# Nanobody variants modelled against GrpE

The target was the bacterial protein GrpE.

Target sequence: MENREEFSDVLFKLLKEKEEEIKRLKEEVKTLSLLIKKERRDLEHFQKRWKEEEDERKIKQRGEIISSLLHIIDSLDDAKSKTNDKNLIQGLELIEKQFIDFLKDEGVEEVGVKGEKFDPSLHQAISIETTNNGEDDGTIIEVYRKGYKIKDFLIRPAYVKVYKKEVN

Starting nanobody, numbered sequentially along the chain: EVQLVESGGGLVQPGGSLRLSCTTSTSIDSLDAMGWYRQAPGKQRELVASILSDGITGYADSMKGRFTISRDNARNTVFLEMNNLTTEDTAVYYCNANGNEVFRWGDNYWGQGTQVTVSS

Modelled complex:
Amino acid sequence: MENREEFSDVLFKLLKEKEEEIKRLKEEVKTLSLLIKKERRDLEHFQKRWKEEEDERKIKQRGEIISSLLHIIDSLDDAKSKTNDKNLIQGLELIEKQFIDFLKDEGVEEVGVKGEKFDPSLHQAISIETTNNGEDDGTIIEVYRKGYKIKDFLIRPAYVKVYKKEVN
Amino acid sequence: EVQLVESGGGLVQPGGSLRLSCTTSTSIDSLDAMGWYRQAPGKQRELVASILSDGITGYADSMKGRFTISRDNARNTVFLEMNNLTTEDTAVYYCNANGNEVFRWGDNYWGQGTQVTVSS
């Protein structure tokens, strides 16, 4: 005759082992589900960030190419200032106009206009003149080097002289 | 990352002269504008002098004629020559630089500062 109590003890032990295994498996499924959800969220954030970075890279690359061309304009302005030959000046101005027209077609805008208010997002003050007139405070007196932007992105700031109200 | 190291500060008598130096950790060609600012105790930081990569210089009115900014591209260094110093020139002097990369214009780099003290 089989020992019912011994058989019952074996079944109880086996059931207990299966319960522990089910518990571990449920914890593993829960952990993996949370990891999958986190990985999906991380992937979504990466994809969005990658697209934004790609768009910024394209604009930056265009801005870098354009920035190199700005030095040509600066050189043309310098060459014009060093001669009194009207035919040469006129020829340099025609070349400069071609570059300016190209910049406009690419969506480039000039920044830094004498008489405007200083804007630190567009201008760099490299020289300061003191004024007693509060209405002149923060006004651009002189533009040492023109600035340029493309859409909402600054390629090069304008370097300017500004009034600053004297503080007594 | 650009690191700026100032030197040349110290104690000097009124009427004296000092030369400040600022050396960059990268090629100075990667920088567009460099300059000097100063901050006296209890006052706001103020522009002293600036120099652009093409050699254009600018000064605050009160420093013009007494201070001269220059750069040595081979040494990656910007200098500030300060003459006829007065006690009002006592301040911490900071080197500043801006990058010349498109869309990093807003990135300003600052040194730790060098103390200049003018007293009898």

All structures and binding outcomes here are predictions, with no affinity measurements behind them.

## 1. I56V and F103I

Relative to the starting design, the first parent, I56V with F103I greatly reduced predicted binding. In the parent, CDR2 residue I56 lay against target Y144, and CDR3 residue F103 against target K60 and F153. The mutant could not be placed reliably, perhaps because the smaller side chains covered these surfaces poorly.

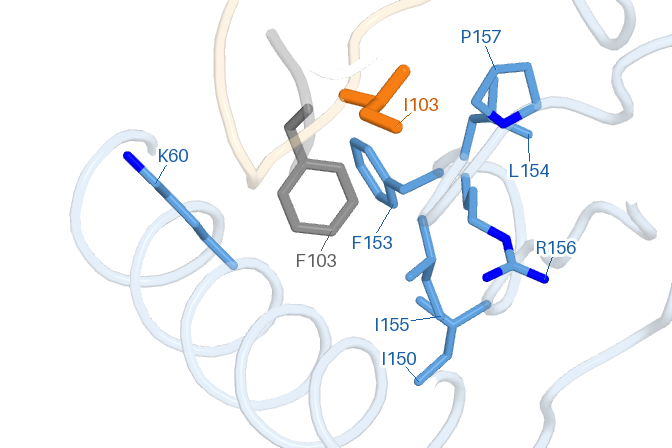
F103I laid onto the parent's pose near target K60 and F153, with the old side chain gray, the new one orange and target residues blue. In every panel, a dashed line is a polar contact in that particular model; some don't hold up in repeat predictions, and the text doesn't count them.

## 2. D29S and W105P

Predicted binding was essentially unchanged by D29S and W105P, and the parent was kept. Position 29 in CDR1 made no lasting contact in either form. In CDR3, proline retained the tryptophan's contact with target L154 but not P157. Binder V102 left target I155, while F103 gained a possibly compensating backbone hydrogen bond with target L154.

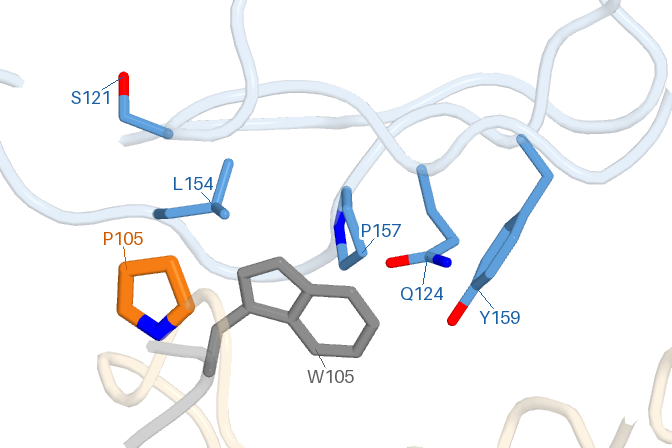
W105P beside target L154 and P157.

## 3. S50G and F103Y

The mutant carrying S50G and F103Y was about level with the parent by the score and was not adopted. Glycine in CDR2 only grazed target I126, where serine had packed, and tyrosine merely brushed target K60, F153 and L154. Binder D32 lost its salt bridge to target R145, while the backbone of binder N100 gained a hydrogen bond to target S67.

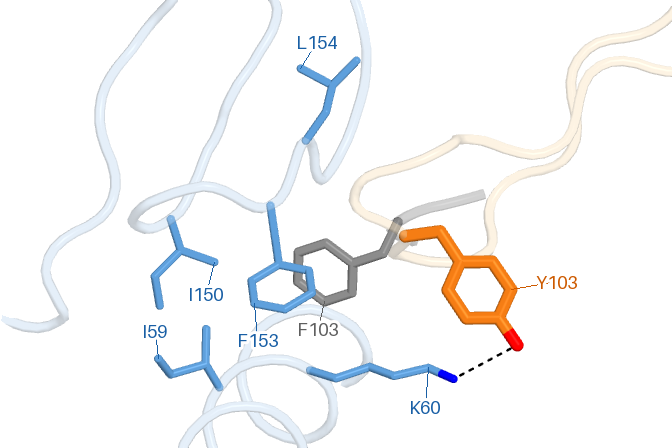
F103Y near target K60, F153 and L154.

## 4. L52I and N98I

Predicted affinity increased with L52I and N98I, and this mutant became the parent. In CDR2, I52 met target I126 and Y159, as leucine had. In CDR3, I98 packed against target Q124, replacing the asparagine's hydrogen bond. Branched nonpolar side chains may have fitted this surface more closely, although neither change was tested alone.

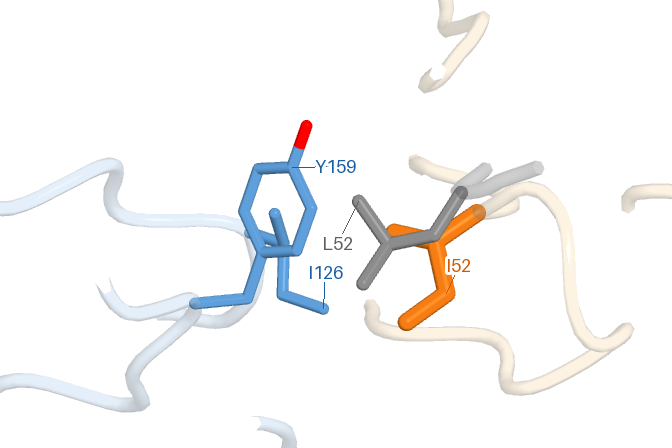
L52I against target I126 and Y159.

## 5. D32Q and S53E

With D32Q and S53E, the nanobody was much less likely to bind, by the model, and had no dependable pose. The parent, which was retained, used CDR1 residue D32 for a salt bridge to target R145 and a hydrogen bond to target Y159. Glutamine removed that charge and lengthened the side chain, while glutamate added charge at a CDR2 position without stable contacts. Either could have been responsible.

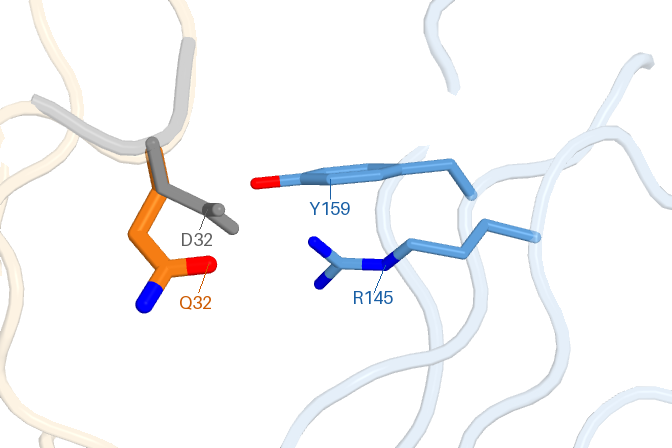
D32Q laid onto the parent's pose near target R145 and Y159.

## 6. S50Y and Y59R

The CDR2 changes S50Y and Y59R reduced predicted binding and were dropped. The pose shifted, and Y50 lay against target Y144 instead of I126. R59 lost the backbone hydrogen bonds that tyrosine had made to target S127 and I128, and binder I52 moved from target I126 and Y159 to R145. The bulky ring at position 50 may have displaced the nanobody from this stretch of GrpE.

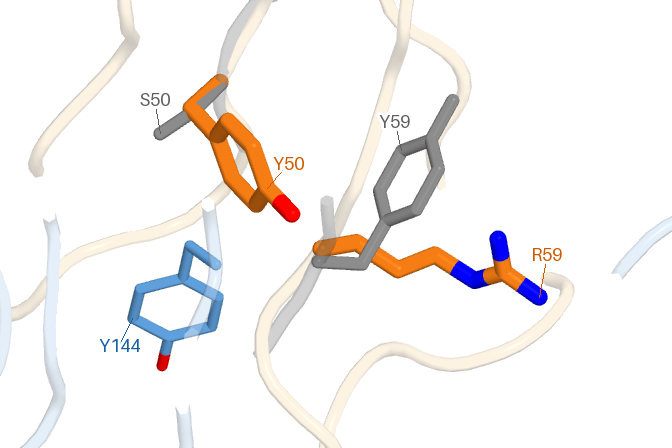
Y59R and S50Y, with the old binder laid onto the new pose and target Y144 drawn.

## 7. S50D and S53Y

Combining S50D with S53Y gave a mutant far inferior by the score, so the parent stood. No credible complex emerged. Aspartate would have put a charge against nonpolar target I126, where burial is probably costly, while tyrosine added bulk at the previously unengaged binder position 53.

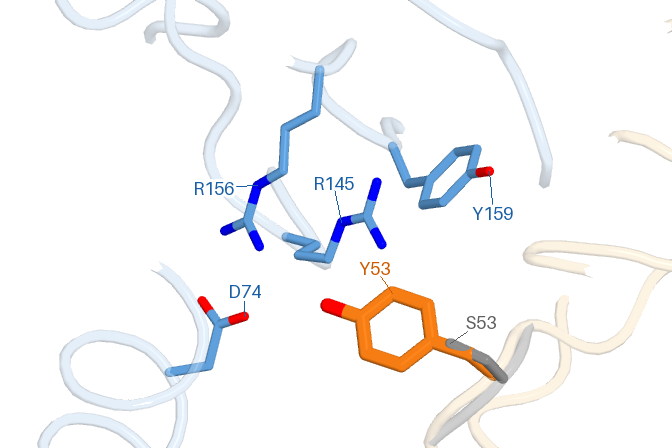
S53Y laid onto the parent's pose near target R145, R156 and Y159.

## 8. S50D and V102S

Predicted affinity fell steeply with S50D and V102S, which were discarded. In the parent, CDR3 residue V102 touched target E64, S67 and I155, and serine offered less nonpolar surface for that packing. The pose was again unresolved. Two such results with S50D suggested, without isolating it, that charge beside target I126 was unfavorable.

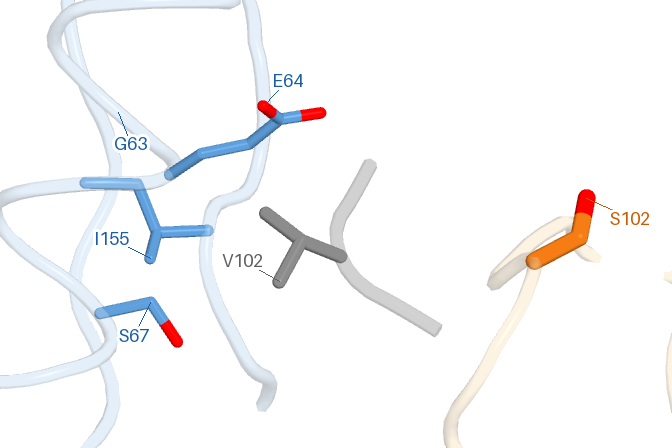
V102S laid onto the parent's pose near target E64, S67 and I155.

## 9. I52V and F103Y

I52V together with F103Y made binding far less likely, by the model, and the parent remained. The mutant had no trustworthy pose. Valine shortened the side chain covering target I126 and Y159. Tyrosine added a hydroxyl to a ring nestled among target K60, G63, I150, F153, L154 and I155. Because mutant 3 had tolerated F103Y, any penalty from it presumably depended on context.

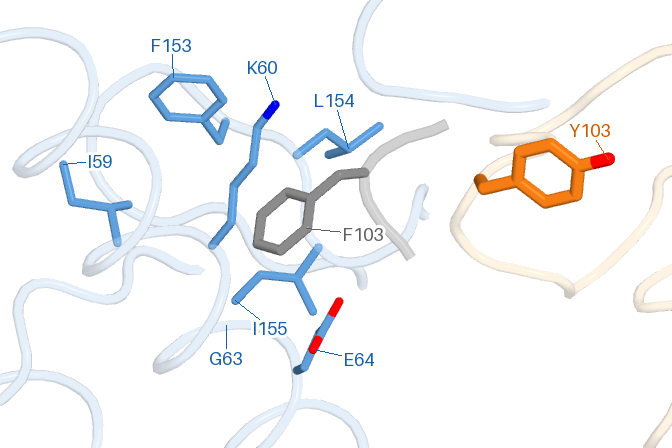
F103Y laid onto the parent's pose among target K60, G63, F153 and I155.

## 10. I28L and I56R

The mutant with I28L and I56R was superior by the score and replaced the parent. R56 preserved the packing against target Y144 and added a hydrogen bond to its backbone, while binder I52 also reached Y144. Arginine suits such a site, with a long stem for packing and a tip that donates hydrogen bonds. It was the likelier contributor, since CDR1 position 28 had no persistent contact before or after.

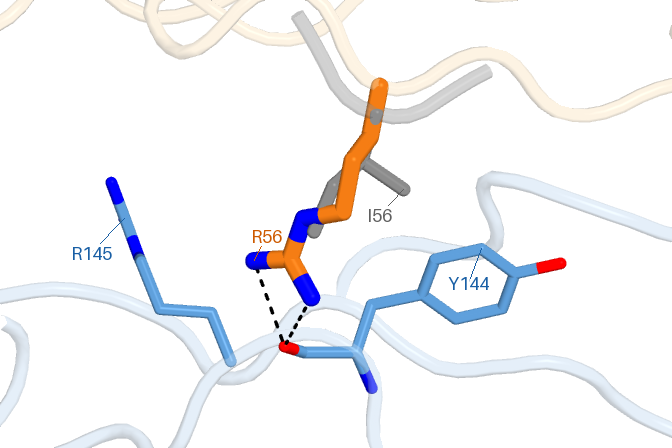
I56R beside target Y144 and R145.

## 11. D29S, R104G and W105R

Together, D29S, R104G and W105R left predicted affinity about the same and were not carried forward. Binder position 29 stayed off the interface. In CDR3, G104 formed backbone hydrogen bonds with target L154 and I155, where arginine had made no stable contact. R105 traded packing on target L154 for P157 and hydrogen-bonded to Q124 and the backbones of P120 and H123. Binder V102 and F103 lost some packing, possibly offsetting these gains.

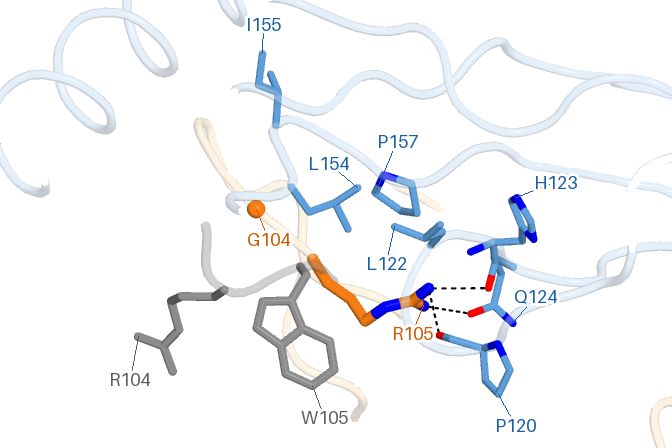
W105R and R104G near target P120, H123, Q124, L154 and I155.

## 12. D32N, A33V and R104G

Predicted binding improved with D32N, A33V and R104G, making this mutant the parent. N32 gave up the aspartate's bonds to target R145 and Y159, but CDR3 residue E101 took over both and also packed against target P157. In CDR1, V33 reached target I126 as well as Y159, which alanine had already touched. G104 again bonded to the backbone of target L154 and I155, perhaps helped by glycine's flexibility. These gains apparently outweighed lost contacts, including binder Y59's hydrogen bond to target S127, though no single change could be credited.

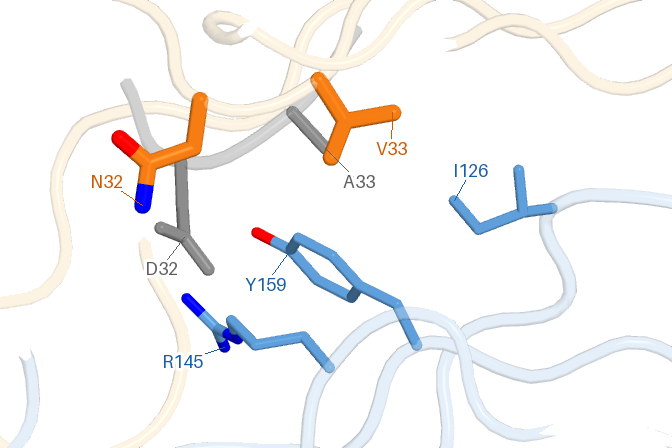
D32N and A33V beside target I126, R145 and Y159.

## 13. D29S and N100E

D29S and N100E made little difference to predicted binding, and the parent was kept. Neither the CDR1 nor the CDR3 position engaged GrpE consistently before or after, in keeping with this outcome.

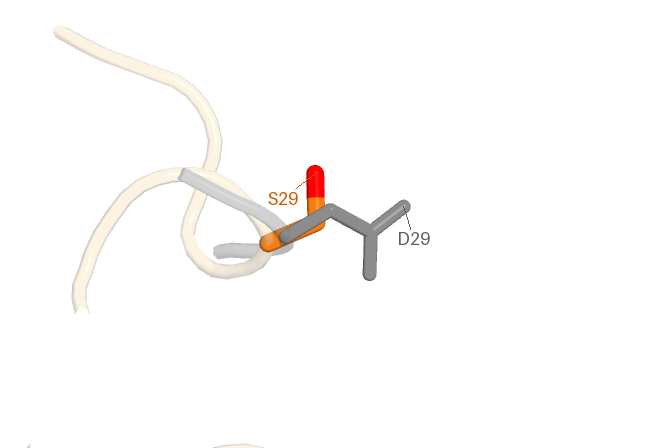
D29S, with no target residue close enough to be drawn.

## 14. S50G and F103Y

On this parent, S50G and F103Y sharply decreased predicted affinity and were set aside. S50 had packed against target I126 and hydrogen-bonded to its backbone, while F103 had contacted target K60, G63, E64, F153 and I155. In the shifted pose both positions disengaged, and binder E101 lost target R145, P157 and Y159. The same pair had been neutral in mutant 3, suggesting that the interface had come to rely more on these side chains.

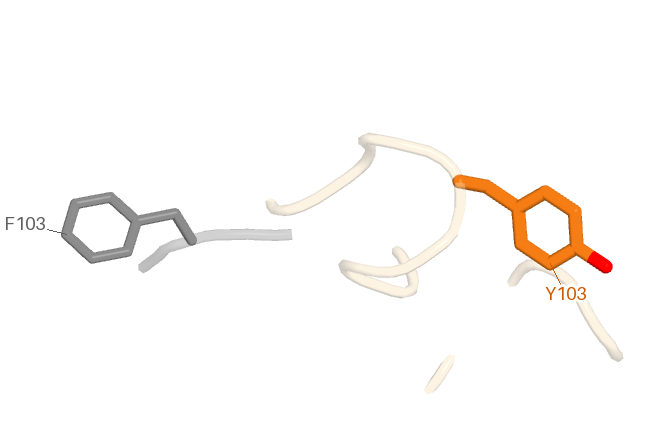
F103Y, with the old binder laid onto the new pose and no target residue close enough to be drawn.

## 15. V33I, E101I and W105R

The combination of V33I, E101I and W105R was markedly inferior by the score and was not retained. The model found no convincing pose. I101 could not reproduce the glutamate's bonds to target R145 and Y159, and I33 added bulk beside target I126 and Y159. R105 replaced a ring spread over target S121 to Q124, L154 and P157. As mutant 11 had tolerated W105R, the lost glutamate was a plausible but unproven cause.

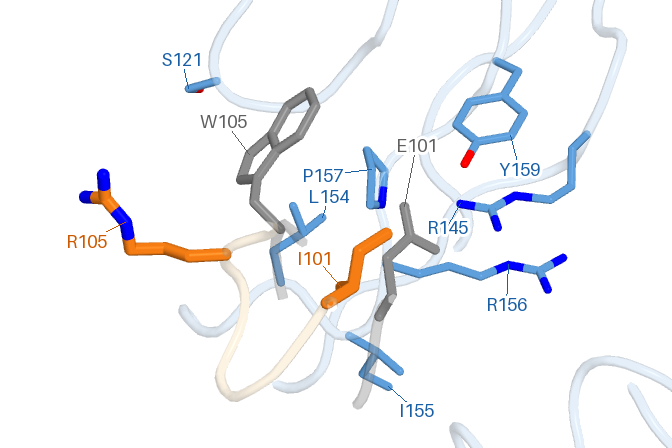
W105R and E101I laid onto the parent's pose near target S121, R145, P157 and Y159.

## Final design and target preferences

Mutant 12 was the best overall, with a confidently modelled interface and far better predicted binding than the start. It carried I28L, D32N, A33V, L52I, I56R, N98I and R104G.

Final sequence: EVQLVESGGGLVQPGGSLRLSCTTSTSLDSLNVMGWYRQAPGKQRELVASIISDGRTGYADSMKGRFTISRDNARNTVFLEMNNLTTEDTAVYYCNAIGNEVFGWGDNYWGQGTQVTVSS

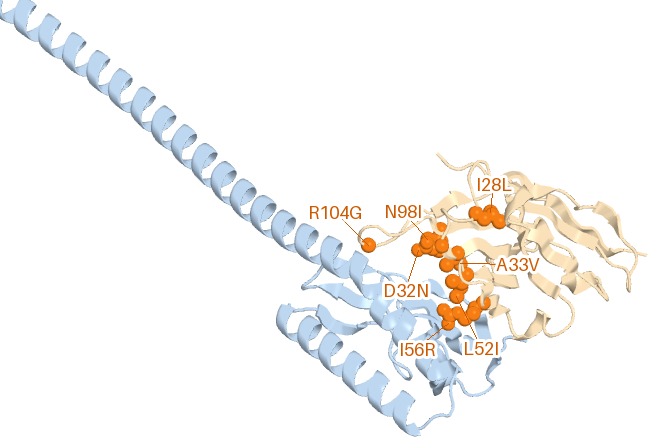
The final complex, with the target pale blue, the binder pale orange and side chains differing from the start as orange spheres.

The predictions favored branched nonpolar side chains at binder positions 33 and 52, over target I126 and Y159, and at 98, against target Q124. They also favored a small serine at 50 beside target I126, an arginine at 56 along target Y144, and an acidic partner for target R145, ultimately E101. Binder Y59 and D61 held target I128 through backbone hydrogen bonds. In CDR3, the preferred arrangement placed F103 against target K60 and F153, G104 along the backbone of target L154 and I155, and W105 over target S121 to Q124, although position 105 had tolerated substitution on earlier parents.

The predictions disfavored mutants with charge or bulk at binder position 50, smaller side chains at 52, 56 or 102, or a nonpolar replacement for E101. Replacing F103 was at best neutral. Because changes were always made in combination, these preferences remained inferences about the individual positions.